Designing a minibinder against a DUF4242 protein

The target is a DUF4242 domain-containing protein from Gulbenkiania, or possibly one domain of it. Its site is mostly helical, with leucines and aromatic residues bordered by charged side chains.

Target sequence: MPLTLYVYFKLDETEPALIGSLADLTVAMQEDLAGSATCTRQALLRRRDDALTWMEIYEGIVDAEQFRSVLAEARSRYGLDRFGLIRHEEWFQPL

Starting binder, 64 residues: RAFRFTYPFTNSELENVLEAGIRRVKNGGKFSYDSMTLIMENASDKISDEVKKLYEEFKREVAQ

Computed backbone of the complex, before any changes:
């Protein structure tokens, strides 16, 4: 039964280079994850009515614990922990 | 400003980031010069020779 993970956080800064770095690093990490068997789709979105609220989406996950570990390791590899974000995770499954 | 880098990027992180940036640009994807410039400005004090080589390669790829 494939799982979906939503990861969201709020930014309280609008400096373009910092925002751009976060987006470029996140998408690069997601591309690497897409080449593995750990998820089948990924996306980076921002809330339509609040450009400072972003969401990462990961679909087709078979093992939540494994994916959580894989994602944490990938964030570390790409220096994404340097951004000091408070990320919120919500797990969903098919009805 | 509440949102900032918490500590400098290590050489290992920079190698990974630069390789990914090069790969994305070569494949027609986006990784902007300004994004990489900011990351490199927040590097550890002693940047390795490998990181320096990768940074020059990234700049060449973006310039094409």
């Amino acid at each position: 039964m494939p799982l979906t993970l939503y990861v969201y956080f709020k930014l309280d800064e609008t400096e373009p280079a910092l925002i751009g770095s976060l987006a470029d690093l996140t998408v690069a990490m997601q591309e690497d994850l897409a080449g593995s068997a750990t998820c089948t789709r990924q996306a980076l979105l921002r809330r339509r009515d609040d450009a400072l609220t972003w969401m990462e989406i990961y679909e087709g996950i078979v093992d939540a614990e494994q994916f959580r570990s894989v994602l944490a390791e990938a964030r570390s590899r790409y220096g994404l922990d340097r951004f000091g974000l408070i990320r919120h995770e919500e797990w969903f499954q098919p009805l | 400003r509440a949102f900032r880098f918490t500590y400098p990027f290590t050489n290992s992180e920079l190698e990974n980031v630069l390789e990914a940036g090069i790969r994305r640009v070569k494949n027609g994807g986006k990784f902007s010069y300004d994004s990489m410039t900011l990351i490199m400005e927040n590097a550890s004090d002693k940047i390795s020779d490998e990181v320096k080589k990768l940074y020059e390669e990234f700049k060449r790829e973006v310039a094409q």

Nothing here is measured; every structure and outcome is predicted. Each mutant carries one or more swaps in the binder and is compared with the best design so far, initially the starting one.

1. Problem: Is F3L a gain-of-affinity swap? Solution: No, predicted affinity is about unchanged. In the binder's opening loop, leucine keeps phenylalanine's packing against target L18 and F83, and trades target E13 for T14, where it adds a backbone hydrogen bond. Either hydrophobic side chain seems to fit, and the starting design stays.

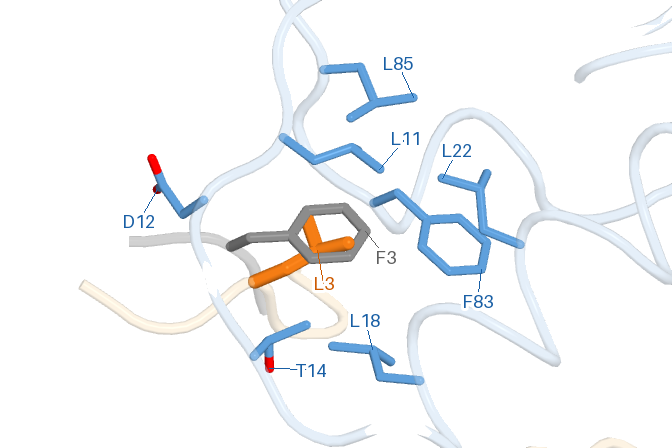
F3L, old side chain gray and new orange, with target residues including T14, L18 and F83 in blue. In every panel, a dashed line is a polar contact in that particular model; some don't hold up in repeat predictions, and the text doesn't count them.

2. Problem: What do Y7K, F9L and S32R do to binding? Solution: They weaken predicted binding. Among these loop swaps, K7 loses tyrosine's hydrogen bonds to target R82 and puts a positive charge beside it, L9 loses target G79, and R32 adds packing against target D24. Charge repulsion is a plausible cause, though no swap is isolated.

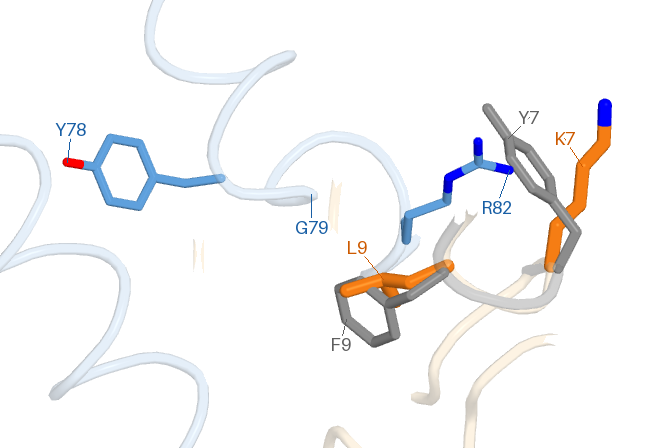
F9L and Y7K with target Y78, G79 and R82.

3. Problem: Categorise F3Y with F31Q: affinity-enhancing, affinity-reducing or affinity-neutral? Solution: Strongly affinity-reducing in the prediction, with no reliable placement of the binder. Beforehand, F3 lies against target L18 and F83, and loop residue F31 against target D24 and L25. Both swaps add polarity where hydrophobic packing probably matters.

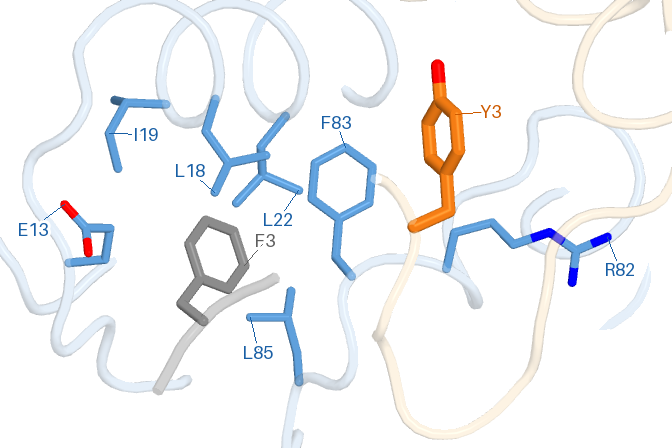
F3Y laid onto the earlier design's pose, with target L18, L22 and F83.

4. Problem: After N27R, how well does this binder bind? Solution: About as well as before, by prediction. N27, in the binder's first helix, has no lasting target contact, whereas arginine forms a salt bridge with target E31. Binder F3 meanwhile loses target E13 and L18, perhaps offsetting that gain. The swap is not kept.

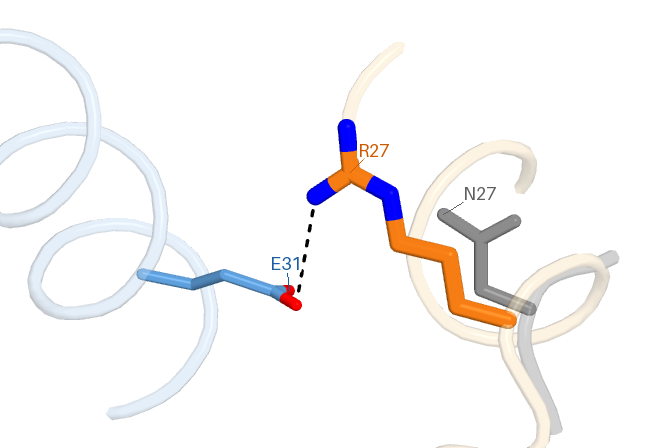
N27R with target E31.

5. Problem: Do F3L and S32G bring a gain of affinity? Solution: No, predicted affinity falls sharply, and the bound arrangement becomes uncertain. F3L alone is neutral, which points to S32G or the combination. S32 hydrogen-bonds to target D24 through its backbone, and glycine may leave that loop too flexible to hold the bond.

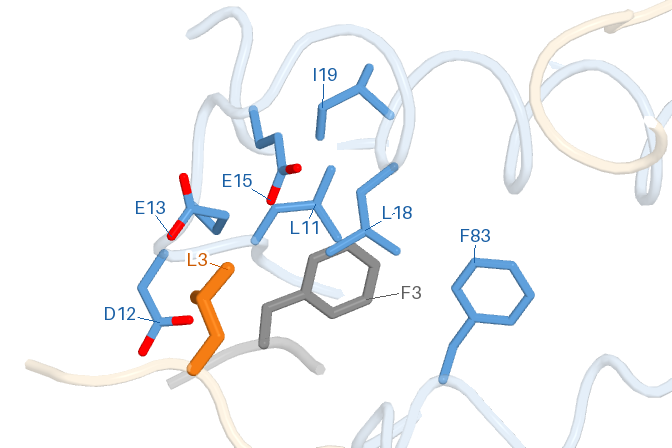
F3L laid onto the earlier design's pose, with target L11, L18 and F83.

6. Problem: What do R1G, F5L and S32R do to binding? Solution: They strengthen predicted binding, and all three carry forward. R32 keeps the backbone hydrogen bond to target D24 and adds packing and a salt bridge there. L5 preserves the contacts with target L18, R82 and F83, while G1 grazes target D12, to which binder F3 gains a backbone hydrogen bond. The new charge pair may help, but the credit cannot be divided.

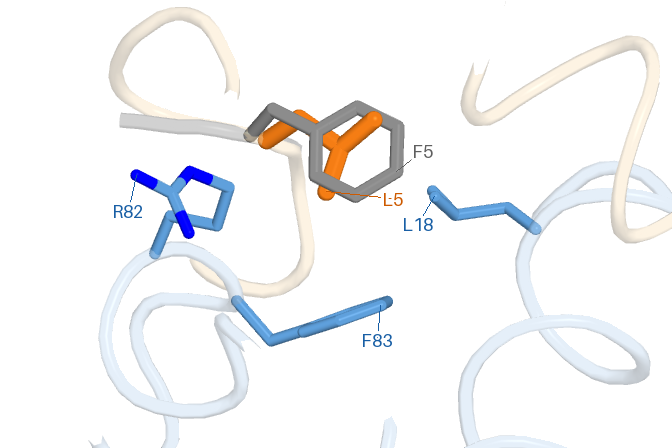
F5L with target L18, R82 and F83.

7. Problem: Are A2L, F31S and S35D together affinity-enhancing, affinity-reducing or affinity-neutral? Solution: Predicted to be severely affinity-reducing, with no trustworthy complex. Previously, A2's backbone bonds to target D12, F31 covers target L25, and S35, in the second helix, hydrogen-bonds to target G20, S21 and D24. Losing the ring and placing an acid beside target D24 could both hurt.

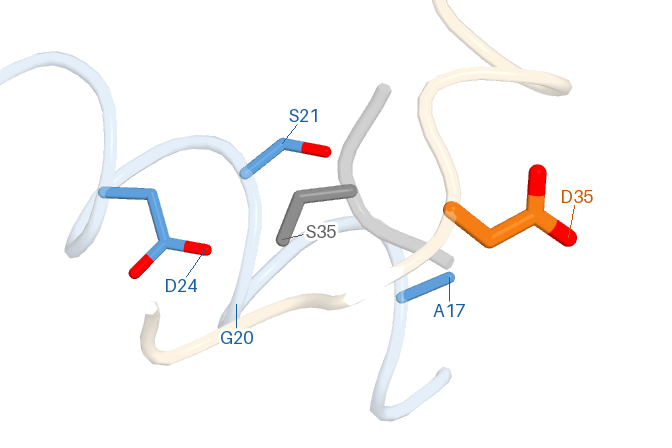
S35D laid onto the earlier design's pose, with target G20, S21 and D24.

8. Problem: After F3L, R24K and F31L, how well does the binder bind? Solution: Much less well, by prediction. L3 loses target L22 and L85. K24, in the first helix, keeps the salt bridge to target E31 but loses target A28, and L31 no longer reaches target L25. Thinner packing at several places may explain the drop.

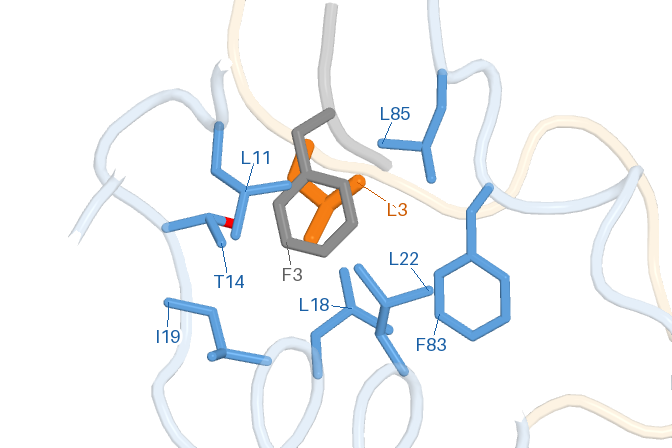
F3L with target L18, L22, F83 and L85.

9. Problem: Do A2H, R24H and S35H bring a gain of affinity? Solution: No, they reduce predicted affinity. H2 retains the backbone bond to target D12, but H24 offers target E31 a hydrogen bond in place of a salt bridge. H35 keeps most of serine's bonds, while binder R32 loses its salt bridge to target D24. The lost charge pairs are likely contributors.

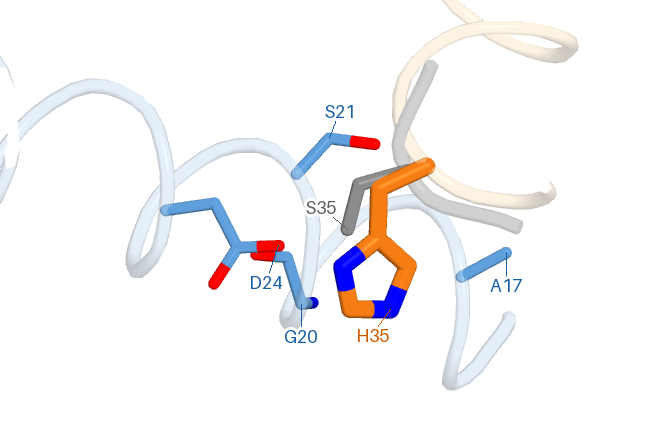
S35H with target A17, G20, S21 and D24.

10. Problem: What do F3L and K46Y do to binding? Solution: They strengthen modelled binding, and both join the best design so far. L3 shifts its backbone bond from target D12 to T14 and keeps target L11, L18 and F83, while binder F31 gains target A28. Loop position 46 has no persistent target contact before or after. The contacts do not clearly explain the gain, and F3L alone is neutral in the starting design.

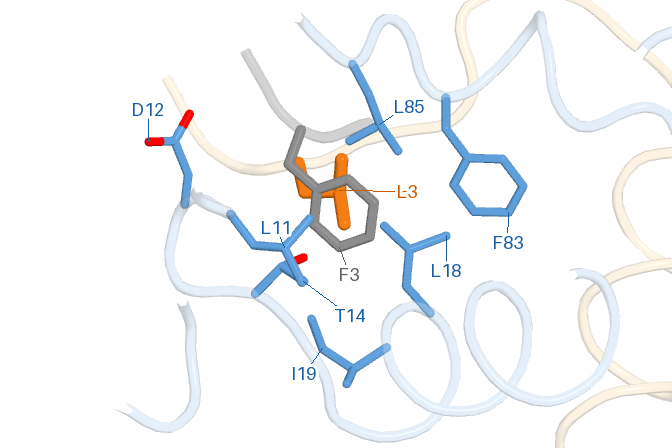
F3L with target L11, D12, T14, L18 and F83.

11. Problem: Categorise L5E with S35L: affinity-enhancing, affinity-reducing or affinity-neutral? Solution: Heavily affinity-reducing as computed, leaving the binder's position unresolved. L5E puts a charge where leucine meets hydrophobic target L18 and F83. S35L replaces a small hydrogen-bonding side chain with a bulky one close to target G20, S21 and D24. Either could be damaging.

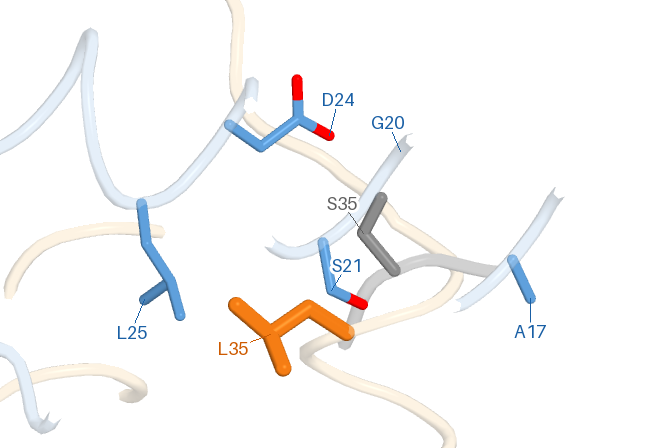
S35L laid onto the earlier design's pose, with target G20, S21 and D24.

12. Problem: After N16S and R32L, how well does the binder bind? Solution: It is expected to bind less well. S16, in the first helix, still touches target R77 but lacks asparagine's hydrogen bond to its backbone. L32 keeps only the backbone bond to target D24, losing the packing and salt bridge. This fits a preference for positive charge at 32, without isolating it.

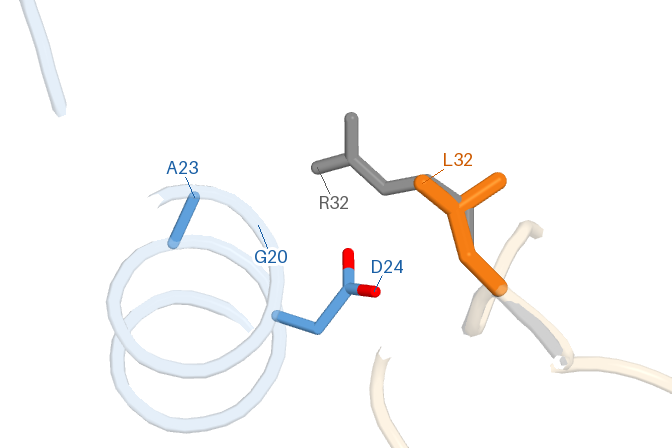
R32L with target G20, A23 and D24.

13. Problem: Is F31L a gain-of-affinity swap? Solution: No, it greatly reduces predicted affinity, and no dependable binding mode emerges. F31 rests across target D24, L25 and A28, a stretch of helix that leucine presumably cannot cover as a flat ring does. This lone swap suggests that losing F31 also contributes in mutants 3, 7 and 8.

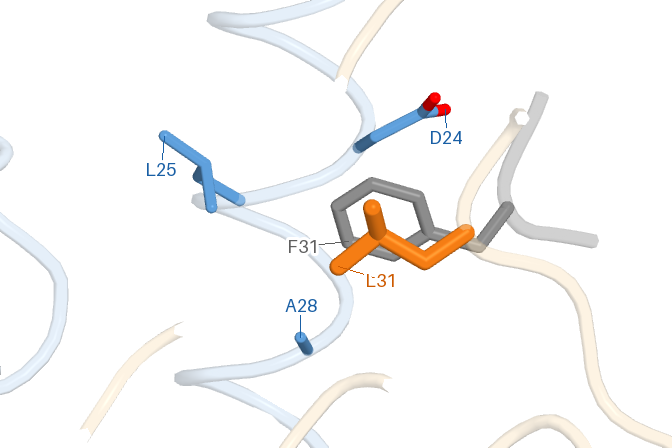
F31L with target D24, L25 and A28.

14. Problem: What does Y7F do to binding? Solution: It weakens predicted binding. Both rings lie against target R82, and the backbone hydrogen bond to that residue survives. The tyrosine hydroxyl appears useful, but the contacts do not show why.

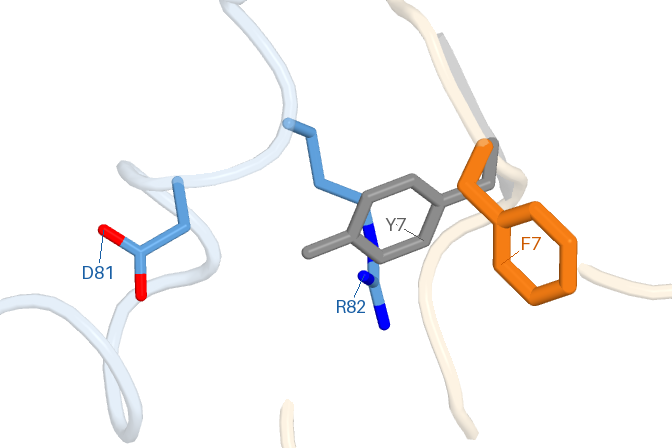
Y7F with target D81 and R82.

15. Problem: Are T10K and A20R together affinity-enhancing, affinity-reducing or affinity-neutral? Solution: Sharply affinity-reducing in the prediction, with no convincing docked structure. Loop residue T10 only brushes target R82, while A20, in the first helix, sits against target Y78. Arginine may be too large for alanine's space, and lysine may repel target R82.

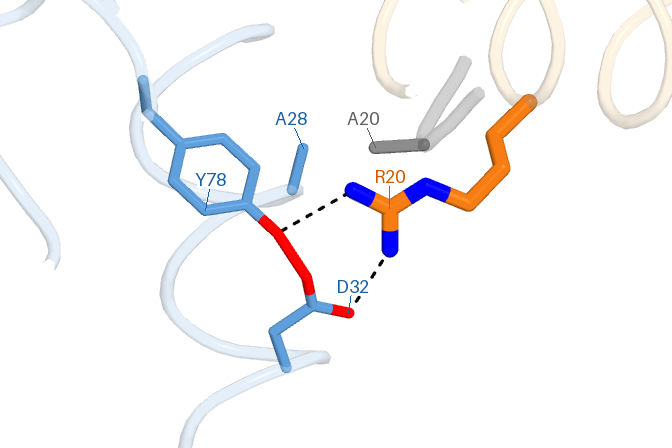
A20R laid onto the earlier design's pose, with target A28, D32 and Y78.

16. Problem: After Y7E and S35T, how well does the binder bind? Solution: Far less well, as modelled. E7 gains a salt bridge to target R82, but binder positions 7 and 8 lose their backbone bonds to it. T35 keeps the hydrogen bond to target D24 and loses those to target G20 and S21. A new charge pair apparently cannot make up for these losses.

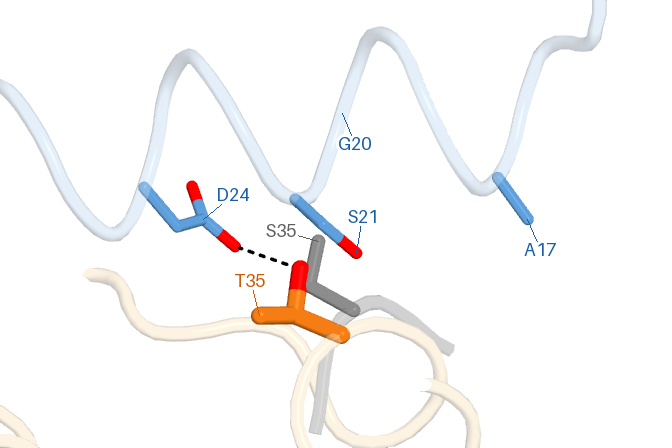
S35T with target A17, G20, S21 and D24.

17. Problem: Do L5F and F31Y bring a gain of affinity? Solution: No, computed affinity drops steeply. F5 has the same partners as leucine, but Y31 loses target L25 and A28. Binder A20 also leaves target Y78, and binder R24 replaces R32 in pairing with target D24. The added hydroxyl may disturb this region, though L5F could contribute.

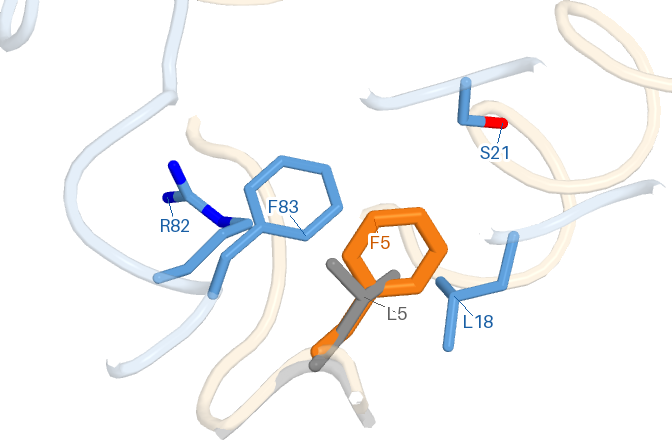
L5F with target L18, S21, R82 and F83.

18. Problem: What does N16T do to binding? Solution: It strengthens predicted binding and is kept. Threonine gives up the hydrogen bond to the backbone of target R77 but nestles against both target R77 and Y78. Its methyl group may supply packing worth more than that bond; serine, in mutant 12, does not reach target Y78.

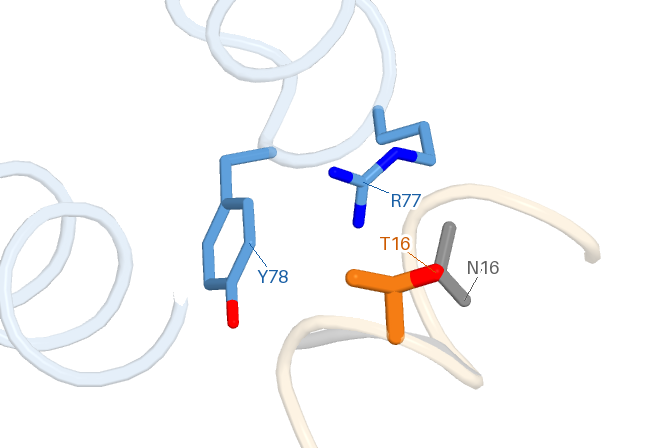
N16T with target R77 and Y78.

The best design overall is mutant 18, carrying R1G, F3L, F5L, N16T, S32R and K46Y. It is predicted to bind far better than the start, with a confidently modelled interface.

Final sequence: GALRLTYPFTNSELETVLEAGIRRVKNGGKFRYDSMTLIMENASDYISDEVKKLYEEFKREVAQ

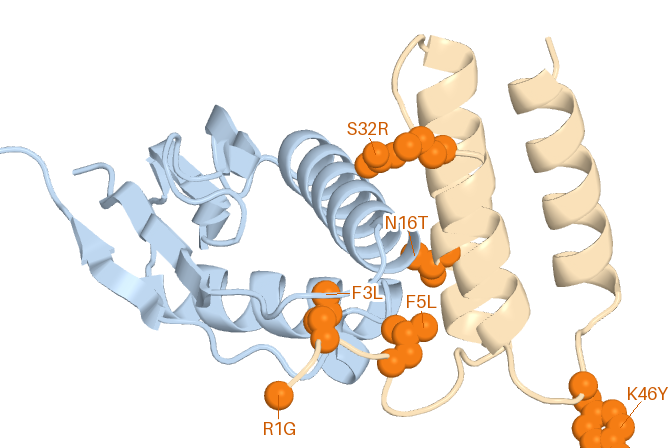
The whole final complex, target pale blue and binder pale orange, with side chains that differ from the start as orange spheres.

The predictions favor a binder with phenylalanine at 31, lying over target D24, L25 and A28, and hydrophobic residues at 3 and 5, leucines in the best design, against target L18 and F83. Around target D24 they favor arginine at 32 and a small, hydrogen-bonding serine at 35. Target R82 is held by the backbone of binder residues 6 to 8, the rings of Y7 and F9, and a salt bridge from binder E13. Along the first helix, compact T16, V17 and A20 meet target Y78, and binder R24 pairs with target E31.

The clearest swaps to avoid are F31L and Y7F, each predicted to hurt alone. With less certainty, because the swaps come in groups, the predictions also disfavor other replacements at 31, anything larger than serine at 35, charges at 5 or 7, bulk at 20, and glycine or leucine at 32.